Biochemist: The target is a polyketide cyclase from Pseudomonadota: MSTFKNLAIVAAMMFFAPMAHATEPDQLERNKSLVTAFYEKALNEKDIDGAITMMGPTYKQHNARIPDGKDGFRQFFSAFKQRYPQSHSQIVRVIAEGDLVVLHVHMVIEPGTRGTAVMDIFRVENGKLVEHWDVLQPIPEDIPHSNTMF

The starting minibinder is: MSREIIVEYLEPDEDNVLYRARVYVEGEEDYFEIIVREAISEETGEKIYEAVSYYSGNGDKVAKLESEDLEEIKEKAEKIVIAIVDMLDMFQ

Structure prediction before any mutation:
């Protein structure tokens, strides 16, 4: 009698267990590679039109100071390239879950400066970048501990 | 505390220029210049307004907008350039 009750519980749990596995492991790795390649092309190579070819039909921008869309991306990064041609962004960590990729970045705007800590989030759809969020914190001169921000 | 962003309005220096401004961070020599011109749409043949923004360091185009409304395009061009300048200054 107890054995059949235990089997019924296990069967019920099996019907509810496979909820929303967001992405296969190899898809996560492809998403990381895509976003990393895009970031290198845009931020370090400063090949703006090349980076735009990696976007989907639309590109939704959530940075409060960058205009929306592919046009907004081009407008901002054209100005960025001209103003800071020597900048380099080092990707410290890459995390992927579902259709999202998170980059933890140390941006050095001019060689020899402290730089900025950046967290970028990209959404990938059909092998293309379609959405972006970020937050930025300039690295302060005085930090109340001895650790880096990375 | 962010540095002040200045919008400096200038007299047009060419016949077809209707609006000219410079946008920069207080104390910096480099600026972005906004030029609004009257133009003819190649697509429609009708009068249109064109705003183009340039970086002073190399004169390269940063942004280009078109509108049938002069006050709208001036306002939109300023907002875009101010936002870009503000973002660029955050890296300092």

All structures and outcomes here come from computation, not from measurement. What happens in the first trial, with Phe32Arg + Phe91Asp in the binder?

Structural biologist: Predicted affinity is lower than for the starting design, our reference. Phe91, on the binder's helix, lies against the target's Phe80, Tyr84, Met107, Ile109 and Leu136, whereas aspartate only grazes target Arg83 and Tyr84. Arg32 also loosens the contact with target Ala79. Charges probably suit these nonpolar surfaces poorly.

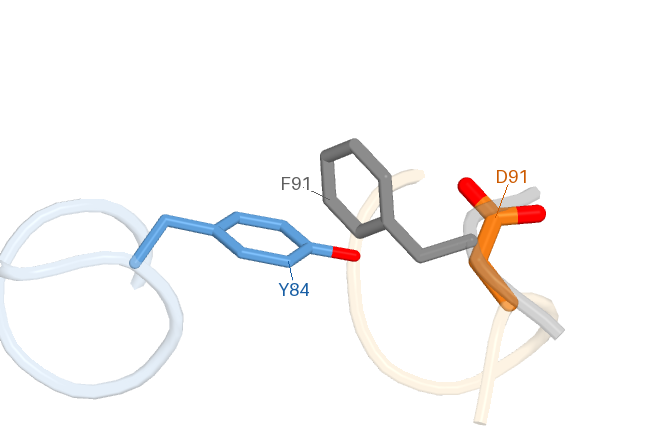
Phe91Asp near target Tyr84, with the old side chain gray, the new one orange and the target blue. These views use one predicted model apiece and draw its polar contacts as dashes; some don't hold up in repeat predictions, and the text doesn't count them.

Biochemist: What about Tyr55Leu + Ile84Trp + Met90Tyr?

Structural biologist: They are predicted to destabilize the complex greatly. In the reference, Tyr55 rests on target Gln82 and Arg83, Ile84 on target Gln75 and Phe76, and Met90 on target Arg65. Tryptophan may crowd the helix face, but the mutant cannot be placed reliably enough to tell.

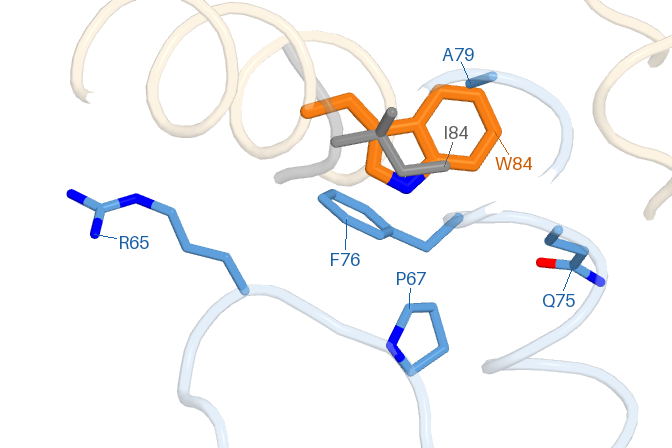
Ile84Trp with target Arg65, Pro67, Gln75, Phe76 and Ala79.

Biochemist: And Tyr55Arg + Ala83Arg + Asp86Leu?

Structural biologist: Predicted affinity is much lower, with no dependable binding arrangement. The binder's Ala83 and Asp86 originally touch target Arg65, the aspartate through a salt bridge, and Tyr55 touches target Arg83. Putting arginines beside two target arginines could cause repulsion.

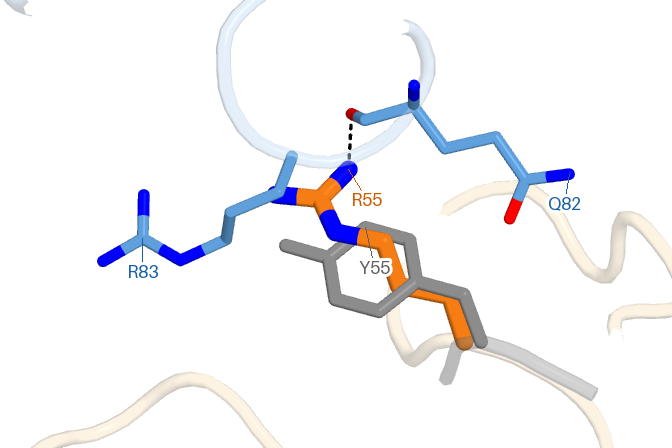
Tyr55Arg with target Gln82 and Arg83.

Biochemist: How does Asn58Tyr + Leu65Met fare?

Structural biologist: Predicted affinity is essentially unchanged, so the reference stays. Binder loop position 58 leans on target Gln82 with either side chain, and binder position 65 gives up only a glancing contact with target Gln75.

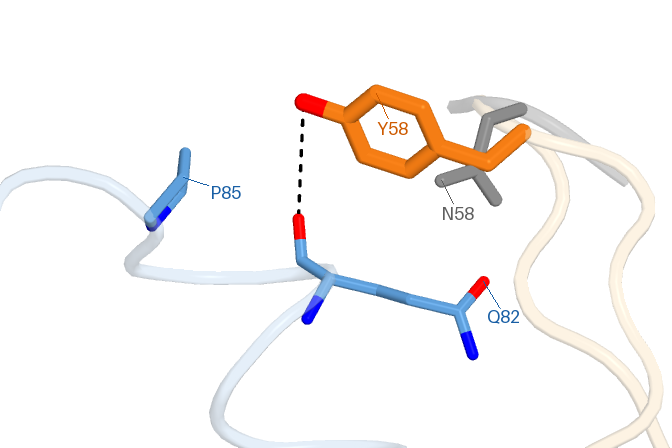
Asn58Tyr with target Gln82 and Pro85.

Biochemist: What does Ser41Asp + Asp86Phe do?

Structural biologist: The pair is predicted to destabilize the complex. Binder position 41 has no lasting target contact either way. Phe86 still lies against target Arg65 but cannot form a salt bridge, and binder Met90 loses that arginine. The bulky ring may disturb the local packing.

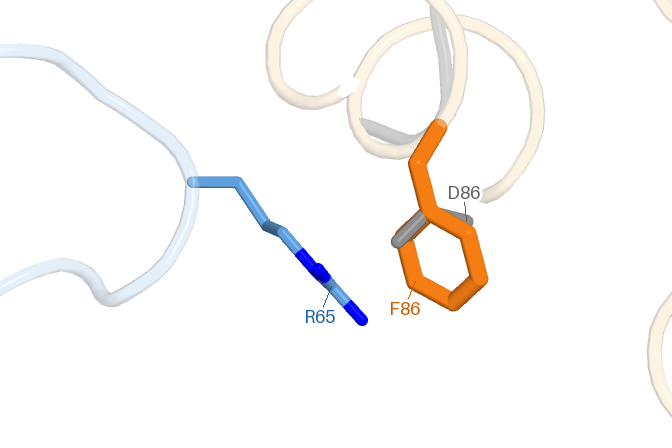
Asp86Phe with target Arg65.

Biochemist: And Val62Glu + Phe91Gly?

Structural biologist: Predicted affinity is far lower, and the binder's placement becomes uncertain. Glycine removes the ring that fills the target's hydrophobic patch around Phe80 and Met107, while glutamate puts a charge where Val62 meets target Ala79. Either could be costly.

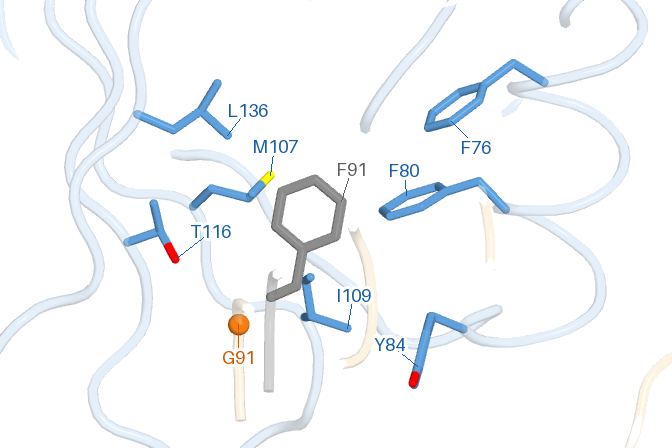
Phe91Gly with target Phe76, Phe80, Tyr84, Met107, Ile109 and Leu136.

Biochemist: What about Ala63Leu + Asp86Ser?

Structural biologist: Predicted affinity is much higher, and this becomes the reference. Leu63, on a binder strand, keeps alanine's contact with target Gln75. Ser86 replaces the salt bridge to target Arg65 with a hydrogen bond, and binder Phe91 now reaches target Phe76 too. A larger nonpolar side chain and a compact polar one may seat the binder better, though their contributions cannot be separated.

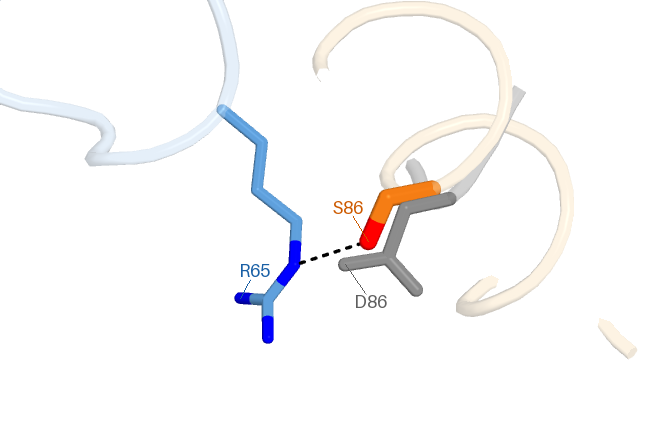
Asp86Ser with target Arg65.

Biochemist: How does Tyr55Trp + Lys61Gln + Ile80Glu compare?

Structural biologist: It is predicted to destabilize the complex severely. In the reference, Tyr55 lies on target Gln82 and Arg83, Lys61 makes a backbone hydrogen bond to that glutamine, and Ile80 touches target Pro67. The mutant has no trustworthy docked structure, so the cause is unclear.

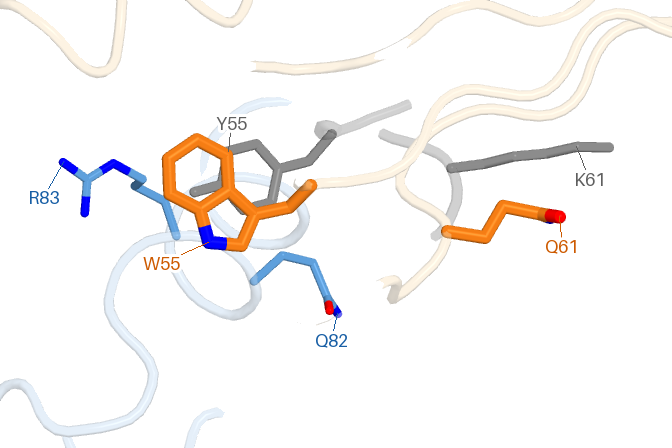
Tyr55Trp + Lys61Gln with target Gln82 and Arg83.

Biochemist: And Asn58Gln + Phe91Arg?

Structural biologist: Predicted affinity is much lower. Arg91 gives up phenylalanine's hydrophobic contacts and sits near the like charge of target Arg83, while Gln58 only brushes target Gln82. Binder Met90 moves onto target Met107 and Ile109, and binder Asp30 pairs with target Arg83, but these gains apparently cannot compensate.

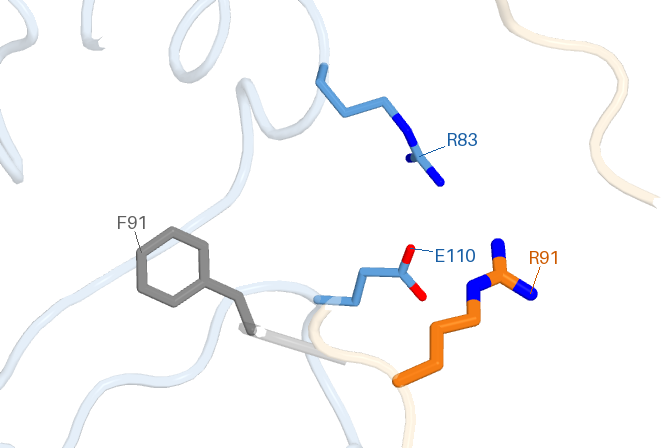
Phe91Arg with target Arg83 and Glu110.

Biochemist: What comes of Ala83Pro + Leu88Ala?

Structural biologist: These mutations are predicted to destabilize the complex strongly. Leu88 nestles among the target's Phe76, Ala79, Phe80, Arg83 and Tyr84, and alanine holds none of them. The binder shifts, its position 83 moving from target Arg65 to Phe76 and Ala79, and its Glu28 losing a salt bridge to target Arg83. Lost bulk and proline's strain on a helix may both contribute.

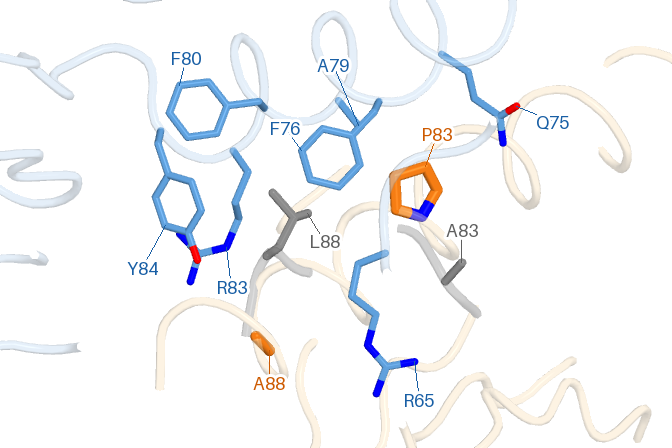
Ala83Pro + Leu88Ala with target Arg65, Phe76, Ala79, Phe80, Arg83 and Tyr84.

Biochemist: What does Tyr19Gly + Lys61Thr do?

Structural biologist: It is predicted to stabilize the complex, and both mutations join the reference. Binder position 19 has no persistent target contact before or after. Thr61 only skims target Gln82, where Lys61 makes a backbone hydrogen bond. These contacts do not explain the gain.

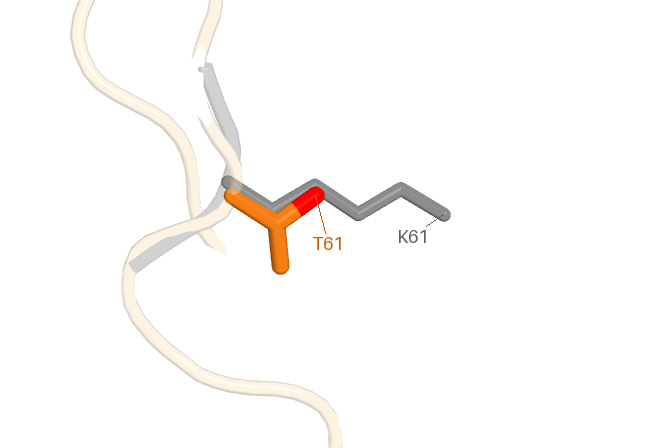
Lys61Thr, with no target residue near enough to draw.

Biochemist: And Glu28Asp + Phe32His + Val62Ala?

Structural biologist: Predicted affinity is far lower. The shorter Asp28 loses the salt bridge to target Arg83. Phe32 covers target Ala79 and Arg83, but histidine hardly reaches the alanine. Ala62 keeps target Ser78 and Ala79 while losing Gln82, and binder Phe91 loses target Phe76. Together, the smaller side chains seem to leave the target's helix poorly covered.

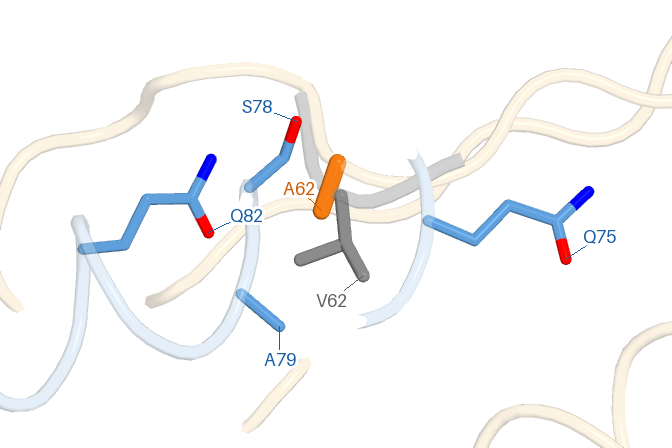
Val62Ala with target Gln75, Ser78, Ala79 and Gln82.

Biochemist: How about Ala83Asn + Ser86Ile + Met90Phe?

Structural biologist: There is little change in predicted affinity, and the reference stands. Binder position 83 trades target Gln75 for a hydrogen bond to target Arg65, which Ile86 also contacts more fully than serine does. Met90, which in this reference lies against target Asn63, Arg65, Phe76 and Leu136, becomes a ring touching target Leu136 and Pro138. Gains and losses may cancel.

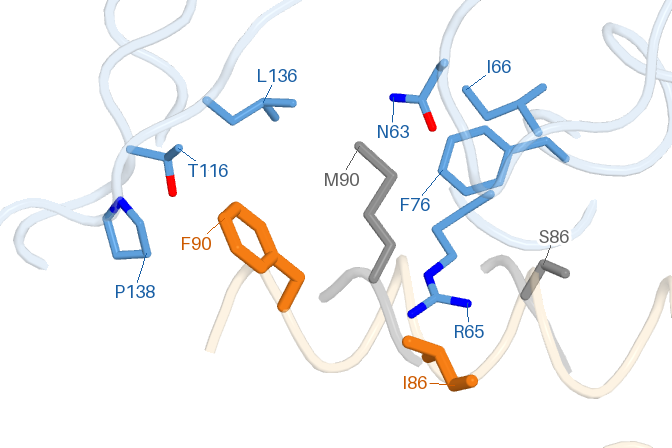
Ser86Ile + Met90Phe with target Asn63, Arg65, Phe76, Leu136 and Pro138.

Biochemist: What happens with Phe32Asp + Ala83Asn?

Structural biologist: Predicted affinity is much lower. Asp32 gains a salt bridge to target Arg83, and binder Asn83 touches target Pro67 and hydrogen-bonds to Gln75, but the aromatic cover over target Ala79 is gone. Since Ala83Asn is tolerated in the previous trial, losing Phe32 is the likelier cause, though neither mutation is tested alone.

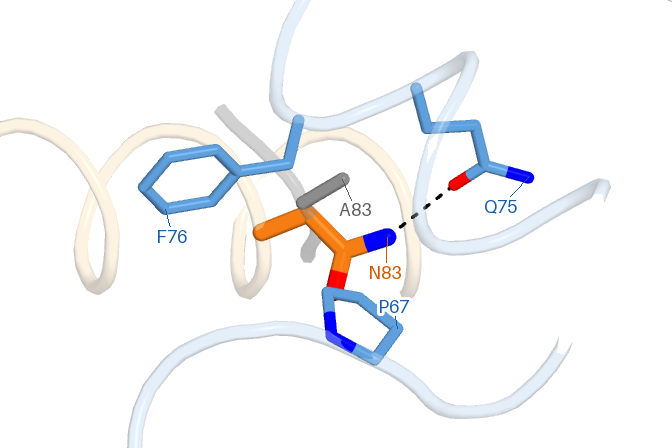
Ala83Asn with target Pro67, Gln75 and Phe76.

Biochemist: And Phe32Asp + Met90Gln?

Structural biologist: That combination is predicted to destabilize the complex greatly. Asp32 again pairs with target Arg83, but binder Glu28 loses its own bridge there. Gln90 hydrogen-bonds to target Asn63 and keeps Arg65, while letting go of Phe76 and Leu136. The new polar contacts appear to be poor substitutes for nonpolar packing.

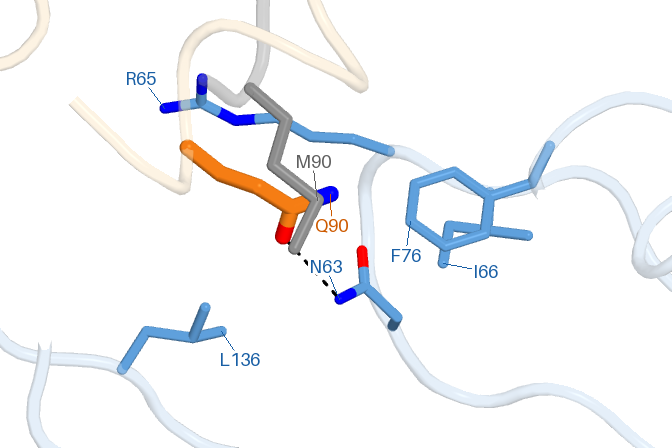
Met90Gln with target Asn63, Arg65, Ile66, Phe76 and Leu136.

Biochemist: What about Asp60Pro + Met90Ser?

Structural biologist: Predicted affinity is lower. Pro60 loses just a faint contact with target Gln82. Ser90 only grazes target Arg65 and Phe76 and is probably too short to fill methionine's place, though proline may also alter the binder's loop, where Val62 loses target Ala79.

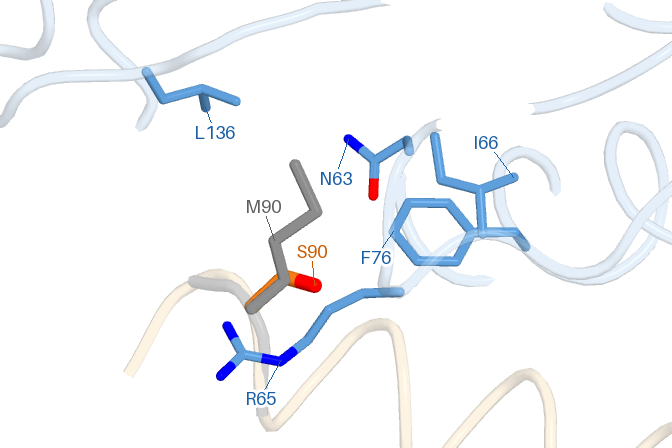
Met90Ser with target Asn63, Arg65, Ile66, Phe76 and Leu136.

Biochemist: How does Tyr54Arg + Val62Pro + Asp89Arg fare?

Structural biologist: Predicted affinity is higher, making this the reference. Arg54 brushes target Gln82, whereas tyrosine has no steady contact. Pro62 keeps only a light touch on that glutamine, leaving target Ser78 and Ala79, and Arg89 stays against target Arg65 without aspartate's salt bridge. The benefit may be indirect: binder Ser53 and Tyr55 gain backbone hydrogen bonds to target Gln82, and binder Phe32 now rests against it too.

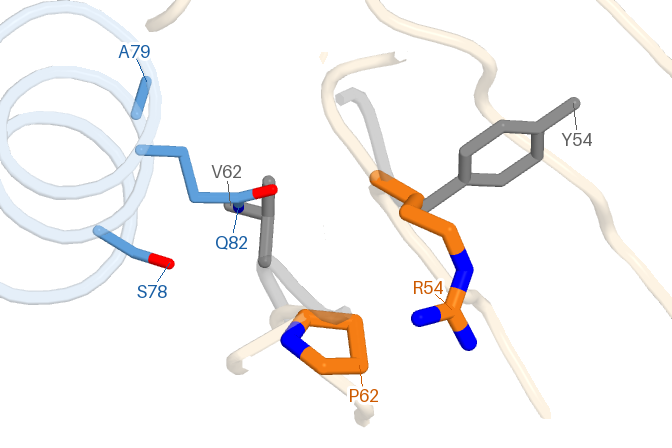
Tyr54Arg + Val62Pro with target Ser78, Ala79 and Gln82.

Biochemist: Which design is best overall?

Structural biologist: That one, with predicted affinity much higher than at the start. It carries Tyr19Gly + Tyr54Arg + Lys61Thr + Val62Pro + Ala63Leu + Asp86Ser + Asp89Arg.

Its sequence is: MSREIIVEYLEPDEDNVLGRARVYVEGEEDYFEIIVREAISEETGEKIYEAVSRYSGNGDTPLKLESEDLEEIKEKAEKIVIAIVSMLRMFQ

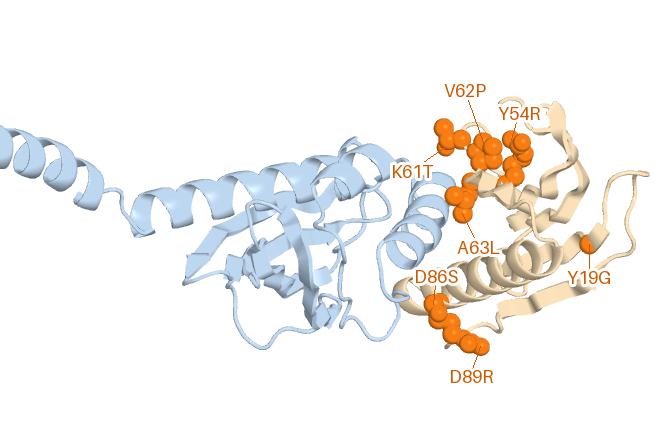
The final complex, with the target pale blue, the binder pale orange and side chains that differ from the start as orange spheres.

Biochemist: So what does this target want from a binder?

Structural biologist: The predictions favor large nonpolar side chains along the binder's helix. Phe91 covers the target's Phe76, Phe80, Tyr84, Met107 and Ile109. Met87 ends up on the patch around target Ala79 and Phe80 that Leu88 occupies at the start, while Met90 takes over target Asn63, Arg65, Phe76 and Leu136.

On the binder's sheet and loops, they favor aromatic rings at 32 and 55 against target Gln82 and Arg83, a glutamate at 28 to reach that arginine, and backbone hydrogen bonds to that glutamine. Leu63, against target Arg74, Gln75 and Ser78, is favored together with a small Ser86 beside target Arg65, where a salt bridge appears dispensable.

They disfavor charge or glycine at binder position 91, polar replacements for Phe32 or Met90, and proline at binder position 83 combined with a trimmed Leu88. Every trial combines mutations, so these preferences are inferences, but they suggest that hydrophobic packing on this target should not be traded for an extra salt bridge.